# Side-chain swaps in an antibody Fv designed against phenol hydroxylase P5 protein

The target was the phenol hydroxylase P5 protein from Mycobacteriaceae, or possibly one domain of it. Its site comprised a short helix with neighbouring strands and loops, where arginines lay among hydrophobic side chains.

Target sequence: MLADKHSITVEPSGIELEVHDGETIMGAALRAGYRWPSLCGGDGTCSICWVEVLSGGRRLSEAGPAERDTLELVPALVRRTRVVRLACQARVQGDVRVRKTGVKPRTSGVSEAPD

Starting Fv: VH: EVQLVESGGGLVQPGGSLRLSCAASGFDFYEHLMNWVRQAPGKGLEWVGEIDYRGNGGTTHYAESVKGRFTISRDDSKNSLYLQMNSLKTEDTAVYYCARPGRVRLDDDDDDDFDEPWGQGTTVTVSS VL: DIVMTQTPLSLSVTPGQPASISCKSSQSLLFDGKRNILNWVLQKPGQSPQRLIYEASNRSSGVPDRFSGSGSGTDFTLKISRVEAEDVGVYYCMQMLSLPTFGQGTKLEIK

Backbone model:
């Protein structure tokens, strides 16, 4: 319990995710049964999974060169005024709060809402 | 609650150097791009330069009027922003402000009004 | 650099009367086809600048509703519906679409 105190809060949805050390933001969401917007399957080559970090940016793993290159696909004006990371690359090392729309429970093939 | 406090201004001769500091509190300084803006006596505001946040490379940009003479740096462990001014000219005489620019909203339903705090300013006088 | 041009550079207004300040940019300030990255800033005598309007038309917290901003693309206007004594100071338009630049300022005085 105490070792699993790391959490991700996803705004605006209000989703709270329990995180294992070393898990990426997107990885924790997928494990918890959510879908996360992405086109590249999490390999860090598209920017679709990007998030704004609202708090706890120091508690994410440092962005490597490949992540920084891919983040250049996010408009420069956004990056100048908001902290942005790739959710599929940023490994969680403590509590963080992020902003991402489109994070939704994954359907199991039952008649739940799409997307 | 957000505060920006400039210091280090003073009287200096043309050709001299001076280092300004800006102490930040009340927000996560390390996650913000920061600006220096100046105002010559009786004149308007002039953007001097910026330094980006650490996660985006900490890149600096400068106005043409100061490029090559001024250097902006930051120390995130001290929540401090710096302006190193070299080869000063009389036209550099001004009140110097540090400022945190506001966020650009992501979409129409983003209701977050992100403040643009300015410091009180510190005066630099370049005179012989 | 995006050049910002304000008119007039000076206004003298009877209390209770309206005021209007124009700001033109050398390039469009549209970011996403809708939002204009244009701020209005007021510097009252002896004070640091303070933002009044962001994204051309949104009032900052605590700014009275007698202040309004409008415009798009390259042409922007700040209006004060009824000028009060506390409104004296210098008004600047400022763009943040690229490296920030300011207009020359418009000094508002009470006559």
């Amino acid at each position: 319990m105490l070792a699993d105190k790391h959490s991700i809060t996803v705004e605006p949805s209000g989703i709270e995710l329990e995180v294992h050390d070393g898990e990426t933001i997107m990885g924790a969401a997928l494990r918890a049964g959510y879908r996360w917007p992405s086109l590249c399957g999490g390999d860090g080559t598209c920017s679709i999974c990007w998030v704004e970090v609202l708090s706890g940016g120091r508690r994410l793993s440092e962005a490597g060169p490949a992540e920084r290159d891919t983040l250049e696909l996010v408009p420069a004006l956004v990056r100048r005024t908001r902290v942005v990371r790739l959710a599929c690359q940023a490994r969680v090392q403590g509590d963080v709060r992020v902003r991402k729309t489109g994070v939704k429970p994954r359907t199991s093939g039952v008649s739940e809402a799409p997307d | 609650e957000v505060q920006l406090v400039e210091s280090g201004g003073g009287l200096v001769q043309p050709g001299g150097s001076l280092r300004l500091s800006c102490a930040a509190s009340g927000f996560d300084f390390y996650e913000h791009l920061m600006n220096w803006v100046r105002q010559a006596p009786g004149k308007g505001l002039e953007w001097v330069g910026e330094i980006d946040y650490r996660g985006n490379g900490g890149t600096t940009h400068y106005a043409e009027s100061v490029k090559g003479r001024f250097t902006i740096s930051r120390d995130d462990s001290k929540n401090s922003l710096y302006l190193q001014m070299n080869s000063l000219k009389t036209e550099d005489t001004a009140v110097y402000y540090c400022a945190r620019p506001g966020r650009v909203r992501l979409d129409d339903d983003d209701d977050d009004d992100f403040d643009e705090p300015w410091g009180q300013g510190t005066t630099v006088t370049v005179s012989s | 650099d995006i050049v910002m041009t304000q008119t007039p550079l000076s206004l003298s207004v009877t209390p209770g009367q309206p005021a209007s300040i124009s700001c033109k940019s050398s390039q469009s300030l549209l970011f996403d086809g809708k939002r204009n990255i244009l701020n209005w800033v007021l510097q009252k005598p002896g004070q640091s600048p303070q933002r009044l309007i962001y994204e051309a038309s949104n009032r900052s917290s605590g700014v009275p509703d007698r202040f309004s901003g409008s415009g798009s693309g390259t042409d922007f206007t700040l209006k004060i519906s009824r000028v009060e004594a506390e409104d004296v100071g210098v008004y600047y338009c400022m763009q943040m679409l690229s490296l920030p630049t300011f207009g020359q300022g418009t000094k508002l005085e009470i006559k």

All structures and effects were obtained by computation, and none was measured experimentally. Binder residues carry H: (heavy chain) or L: (light chain), target residues have no prefix, and numbering is sequential along each chain.

## 1. Leucine at H:30

With leucine in place of H:Tyr30 in CDR-H1, predicted affinity fell. The tyrosine had rested against Arg58, as aromatic rings often do with arginine. The variant could not be placed reliably on the target, so the cause remained uncertain, and the starting design was kept.

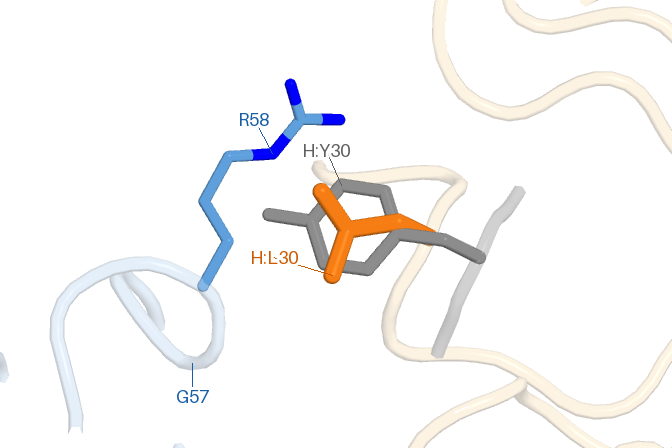
Leucine (orange) in place of H:Tyr30 (gray), near target Gly57 and Arg58 (blue). The close-ups each come from a single predicted structure, whose polar contacts are dashed; the text counts only contacts that most of the models share.

## 2. Alanine at H:53

Alanine in place of H:Tyr53 in CDR-H2 was predicted to strengthen binding greatly. The tyrosine had hydrogen-bonded to the backbone of Arg79, Arg82 and Val84 and packed against Arg82 and Val83, whereas alanine only grazed Val83.

However, H:Asn56 now reached Val83 and the Arg82 backbone, and H:Asp28 met Ser55, although H:Glu31 left Val83 and H:Asp110 lost its salt bridge to Arg82. Removing the bulky ring may have let the neighbouring residues settle more favorably. This became the best design so far.

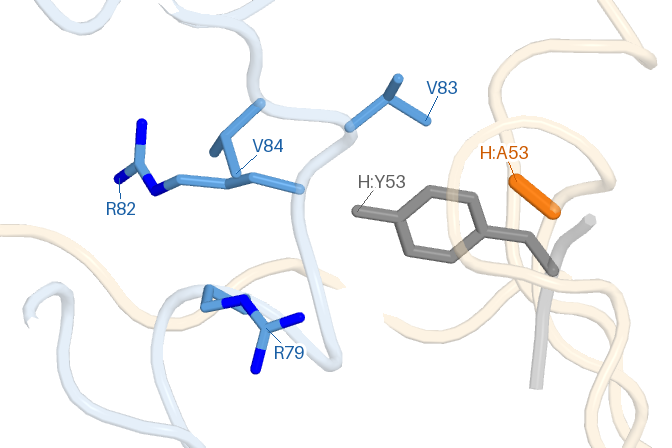
Alanine in place of H:Tyr53, with target Arg79, Arg82, Val83 and Val84.

## 3. Isoleucine at L:31

Isoleucine in place of L:Phe31 in CDR-L1 lowered predicted affinity. Both side chains lay against Leu77, and H:Asp110 regained its salt bridge to Arg82, so the contacts did not explain the decline. A flat ring may cover this helix surface better, and phenylalanine stayed.

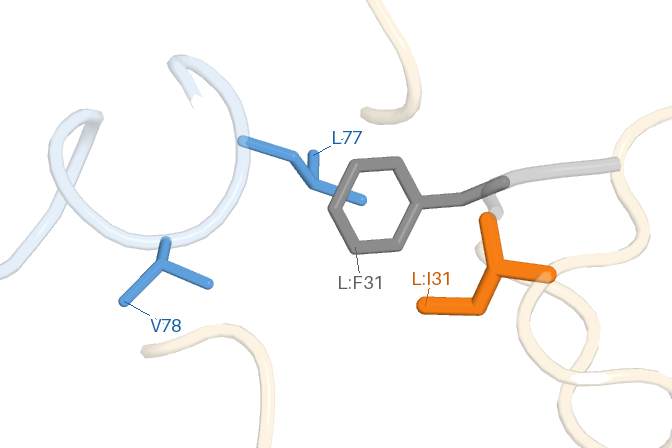
Isoleucine in place of L:Phe31, beside target Leu77 and Val78.

## 4. Swaps at H:33, H:56, H:109 and L:98

This design put isoleucine in place of H:Leu33 and threonine in place of each of H:Asn56, H:Asp109 and L:Ser98, and predicted affinity fell. H:Thr56 touched Val83 and Val84 but lacked the asparagine's hydrogen bonds to the Arg79 and Arg82 backbone. H:Thr109 traded a salt bridge with Arg82 for hydrogen bonding to Arg99. H:Ile33 extended its packing from Arg80 to Thr81 and Arg82, and L:Thr98 made a backbone hydrogen bond with Arg80. The loss at H:56 may have outweighed the gains, but no swap was isolated and none was kept.

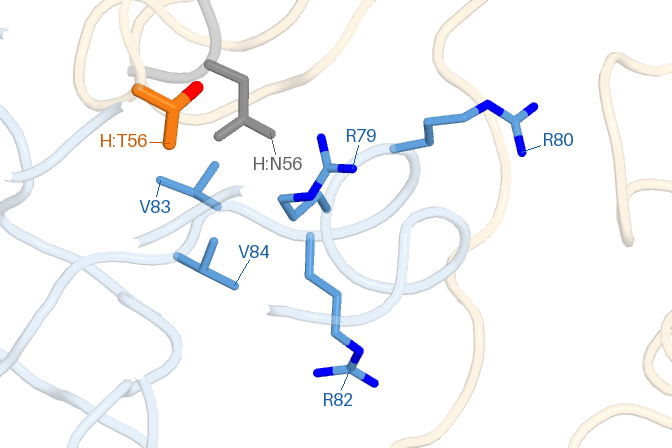
Threonine in place of H:Asn56, with target Arg79, Arg80, Arg82, Val83 and Val84.

## 5. Glutamate at H:56

Predicted affinity fell sharply with glutamate in place of H:Asn56. The glutamate held no lasting contact, giving up the bonds to the Arg79 and Arg82 backbone and the packing against Val83. H:Val104 also lost its backbone bond to Thr81, and new H:Asp110 salt bridges did not compensate. Unlike glutamate, an asparagine side chain can donate hydrogen bonds to backbone carbonyls, and its amide probably had the reach that threonine lacked. Asparagine was retained.

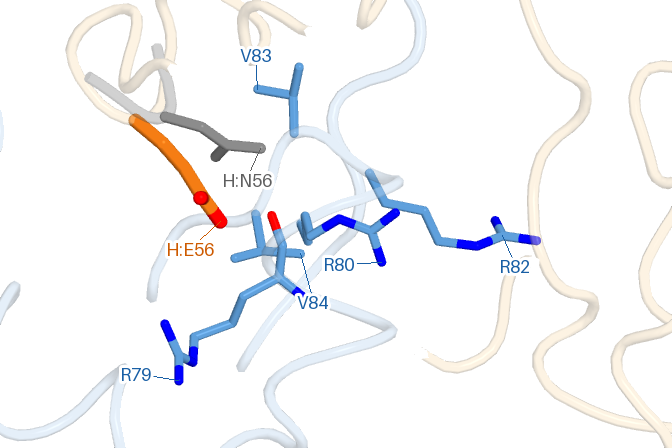
Glutamate in place of H:Asn56, near target Arg79, Arg80, Arg82, Val83 and Val84.

## 6. Swaps at H:50, H:52, H:53 and H:109

Tryptophan in place of H:Glu50, glutamate in place of H:Asp52, methionine in place of H:Ala53 and glutamine in place of H:Asp109 were together predicted to weaken binding. Packing replaced the H:50 salt bridge to Arg80, H:Gln109 lost the bridge to Arg82, and H:52 remained marginal. H:Met53 lay against Thr81, Arg82 and Val83, while H:Asn56 lost Val83 and the Arg82 backbone. This suggested renewed crowding from H:53, although its share could not be separated. The set was dropped.

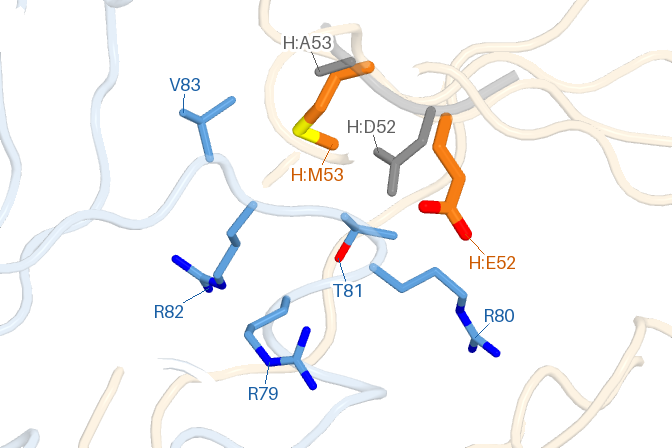
Methionine in place of H:Ala53 and glutamate in place of H:Asp52, with target Arg79 through Val83.

## 7. Threonine at H:102

Threonine in place of H:Gly102 in CDR-H3 left predicted affinity essentially unchanged. Either residue only brushed Thr81, so the added side chain apparently had little to engage. Glycine stayed.

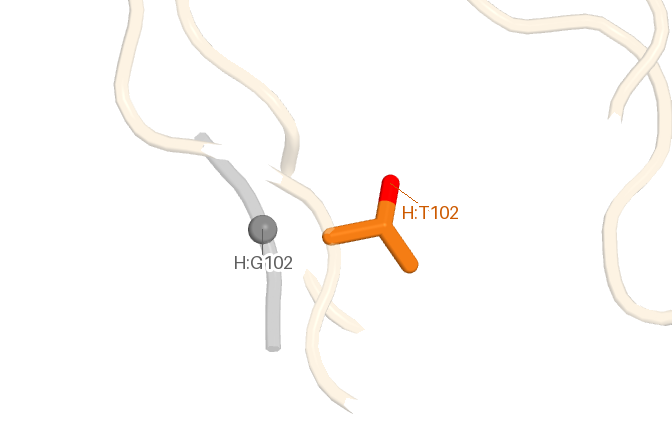
Threonine in place of H:Gly102, with no target residue near enough to be drawn.

## 8. Swaps at H:53, H:106, H:109 and L:97

With tyrosine in place of H:Ala53, methionine in place of H:Leu106, glycine in place of H:Asp109 and asparagine in place of L:Leu97, predicted affinity fell steeply. The tyrosine again bonded to the Arg79 and Arg82 backbone, while H:Asn56 lost its bond to Arg82 and CDR-H1 lost Ser55. H:Met106 kept Trp50 and Arg82 but exchanged Val78 for Arg99, H:Gly109 gave up the Arg82 salt bridge, and L:97 still only skimmed Leu77. The result agreed with design 2 in disfavoring tyrosine, though the other swaps may have contributed. None was carried forward.

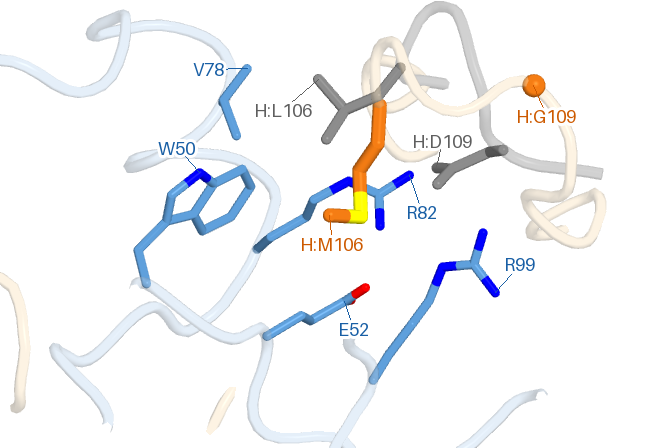
Methionine in place of H:Leu106 and glycine in place of H:Asp109, with target Trp50, Glu52, Val78, Arg82 and Arg99.

## 9. Swaps at H:28, H:31, H:33 and H:103

Histidine in place of both H:Asp28 and H:Arg103, isoleucine in place of H:Glu31 and tyrosine in place of H:Leu33 were predicted to weaken binding greatly. Previously, H:Asp28 and H:Glu31 had touched Ser55, H:Glu31 had bonded to the Gly56 and Gly57 backbone, H:Leu33 had met Arg80, and H:Arg103 had formed a salt bridge with Glu52. Removing these polar anchors was a plausible cause, but the modelled complex was too uncertain to show new contacts. The swaps were discarded.

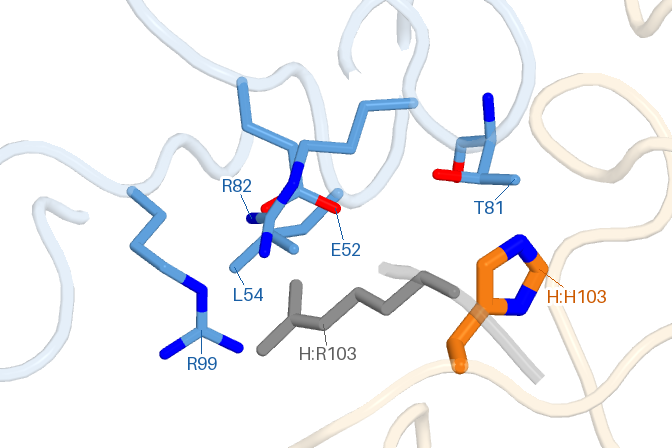
Histidine in place of H:Arg103, overlaid on the earlier design's pose, with target Glu52, Leu54, Thr81, Arg82 and Arg99.

## 10. Glycine at H:111

Predicted affinity held steady with glycine in place of H:Asp111. The aspartate's packing and salt bridge with Arg99 disappeared, suggesting that this pairing added little in an already very acidic loop. The swap was not adopted.

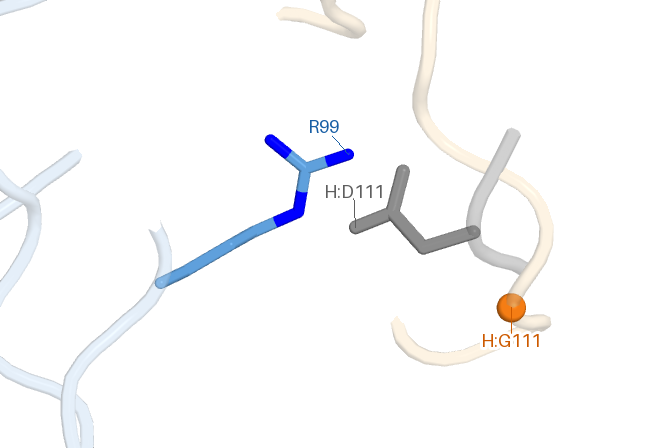
Glycine in place of H:Asp111, beside target Arg99.

## 11. Swaps at H:33, H:50, H:106 and H:111

Glycine in place of H:Leu33, arginine in place of H:Glu50, isoleucine in place of H:Leu106 and serine in place of H:Asp111 made little difference to predicted affinity. Arg80 lost its leucine contact and faced a like charge instead of a salt-bridge partner. H:Ile106 kept Trp50 and Arg82 but not Val78, and H:Ser111 released Arg99. New salt bridges from H:Asp110 to Arg82 and Arg99, and a backbone bond between L:Met96 and Arg80, may have offset these losses. The best design so far stood.

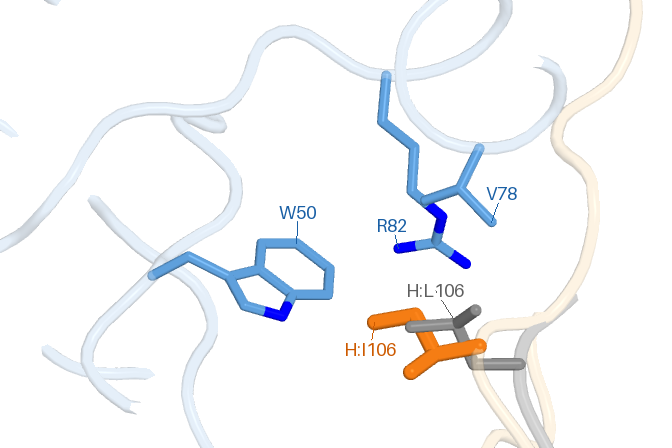
Isoleucine in place of H:Leu106, with target Trp50, Val78 and Arg82.

## 12. Glutamate at H:30

With glutamate in place of H:Tyr30, predicted affinity rose. The tyrosine had lain against Gly57 and Arg58, whereas glutamate kept the Arg58 packing and added a salt bridge to it. A complementary charge probably suited this loop better than a neutral side chain did. The swap joined H:Ala53 in the best design so far.

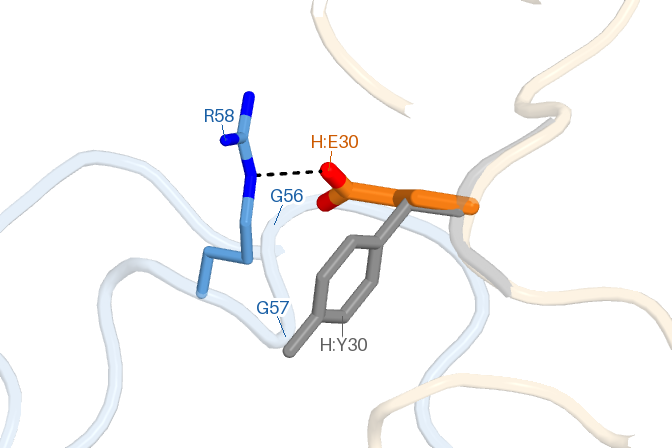
Glutamate in place of H:Tyr30, with target Gly56, Gly57 and Arg58.

## 13. Aspartate at H:30

Aspartate in place of H:Glu30 gave about the same predicted affinity. The shorter acid scarcely reached Arg58 and formed no salt bridge, so negative charge nearby may have mattered more than direct pairing. Glutamate was kept.

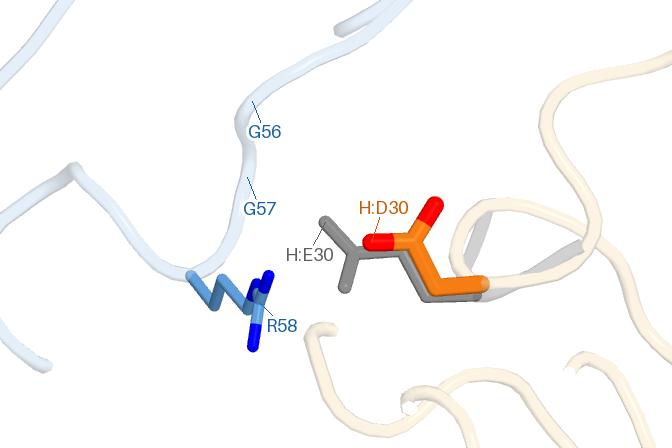
Aspartate in place of H:Glu30, with target Gly56, Gly57 and Arg58.

## 14. Glutamine at H:104

Glutamine in place of H:Val104 in CDR-H3 was predicted to weaken binding. Both residues packed against Leu77 and Val78 and made backbone hydrogen bonds with Thr81 and Arg82, and H:Asp110 gained a bridge to Arg82, so the contacts alone gave no explanation. Holding a polar amide against a hydrophobic patch may have been costly. The swap was set aside.

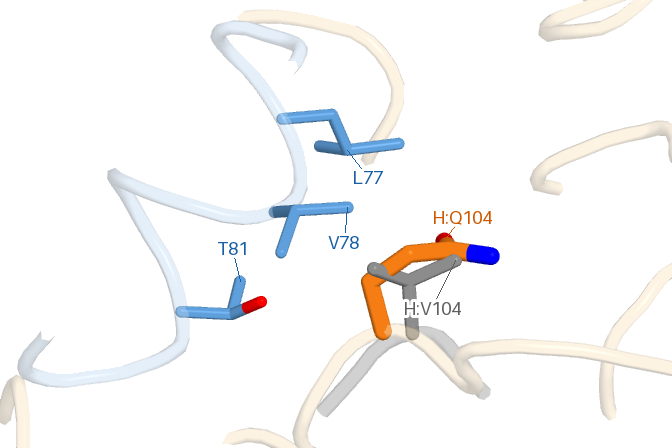
Glutamine in place of H:Val104, with target Leu77, Val78 and Thr81.

## 15. Swaps at H:104, H:109, L:96 and L:97

This design combined tyrosine in place of H:Val104, glutamate in place of H:Asp109, phenylalanine in place of L:Met96 and threonine in place of L:Leu97, and predicted affinity rose. H:Tyr104 preserved the valine's contacts while offering Leu77 and Val78 an aromatic surface. H:Asp109 had lacked a stable partner in the best design so far, whereas the longer glutamate bridged to Arg82 and Arg99, despite approaching the like charge of Glu52.

In CDR-L3, L:Phe96 packed against Thr81, where methionine had only grazed Leu77 and Arg80, and L:97 stayed peripheral. H:Asp108 also gained a salt bridge to Arg99, and L:Ser98 a backbone bond with Arg80. Fuller packing and charge pairing may both have helped, but no single swap could be credited. All were carried forward.

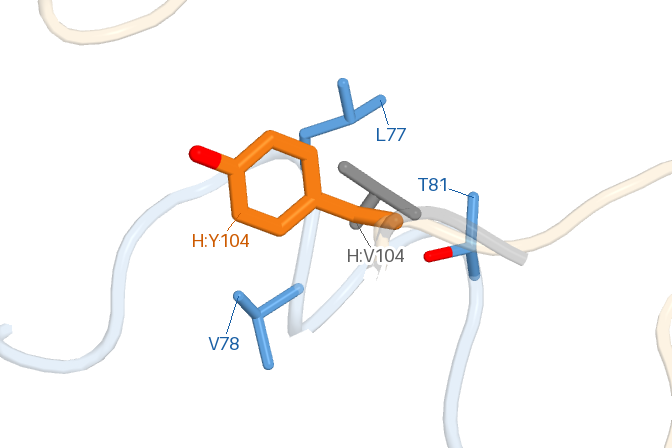
Tyrosine in place of H:Val104, with target Leu77, Val78 and Thr81.

## What the predictions favored

Design 15 was the best overall, with a confidently modelled interface and far higher predicted affinity than the start. It differed from the start by H:Glu30, H:Ala53, H:Tyr104, H:Glu109, L:Phe96 and L:Thr97.

Final Fv: VH: EVQLVESGGGLVQPGGSLRLSCAASGFDFEEHLMNWVRQAPGKGLEWVGEIDARGNGGTTHYAESVKGRFTISRDDSKNSLYLQMNSLKTEDTAVYYCARPGRYRLDDEDDDDFDEPWGQGTTVTVSS VL: DIVMTQTPLSLSVTPGQPASISCKSSQSLLFDGKRNILNWVLQKPGQSPQRLIYEASNRSSGVPDRFSGSGSGTDFTLKISRVEAEDVGVYYCMQFTSLPTFGQGTKLEIK

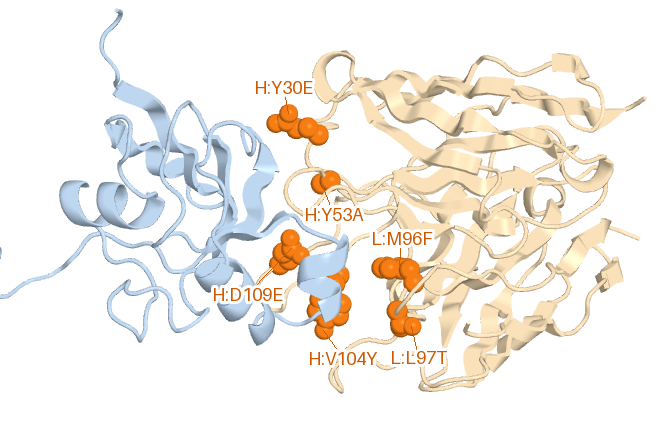
The final complex, with the target pale blue, the binder pale orange and side chains that differ from the start as orange spheres.

The predictions most clearly favored a small residue at H:53 beside an asparagine at H:56 that bonded to the Arg79 and Arg82 backbone. They also favored an acid at H:30 near Arg58, phenylalanine at L:31 against Leu77, and a largely hydrophobic side chain at H:104 over Leu77 and Val78.

Other positions carried the modelled interface but were varied only in groups. These included H:Glu31 on the Gly56 and Gly57 backbone, H:Arg103 opposite Glu52, H:Leu106 against Trp50, H:Glu109 with Arg82 and Arg99, and L:Phe96 on Thr81.

The predictions argued against bulk at H:53, leucine at H:30, isoleucine at L:31 and glutamine at H:104. Although the site was rich in arginine, the value of an acid depended on its position: it was favored at H:30, dispensable at H:111 and, as glutamate, strongly disfavored at H:56.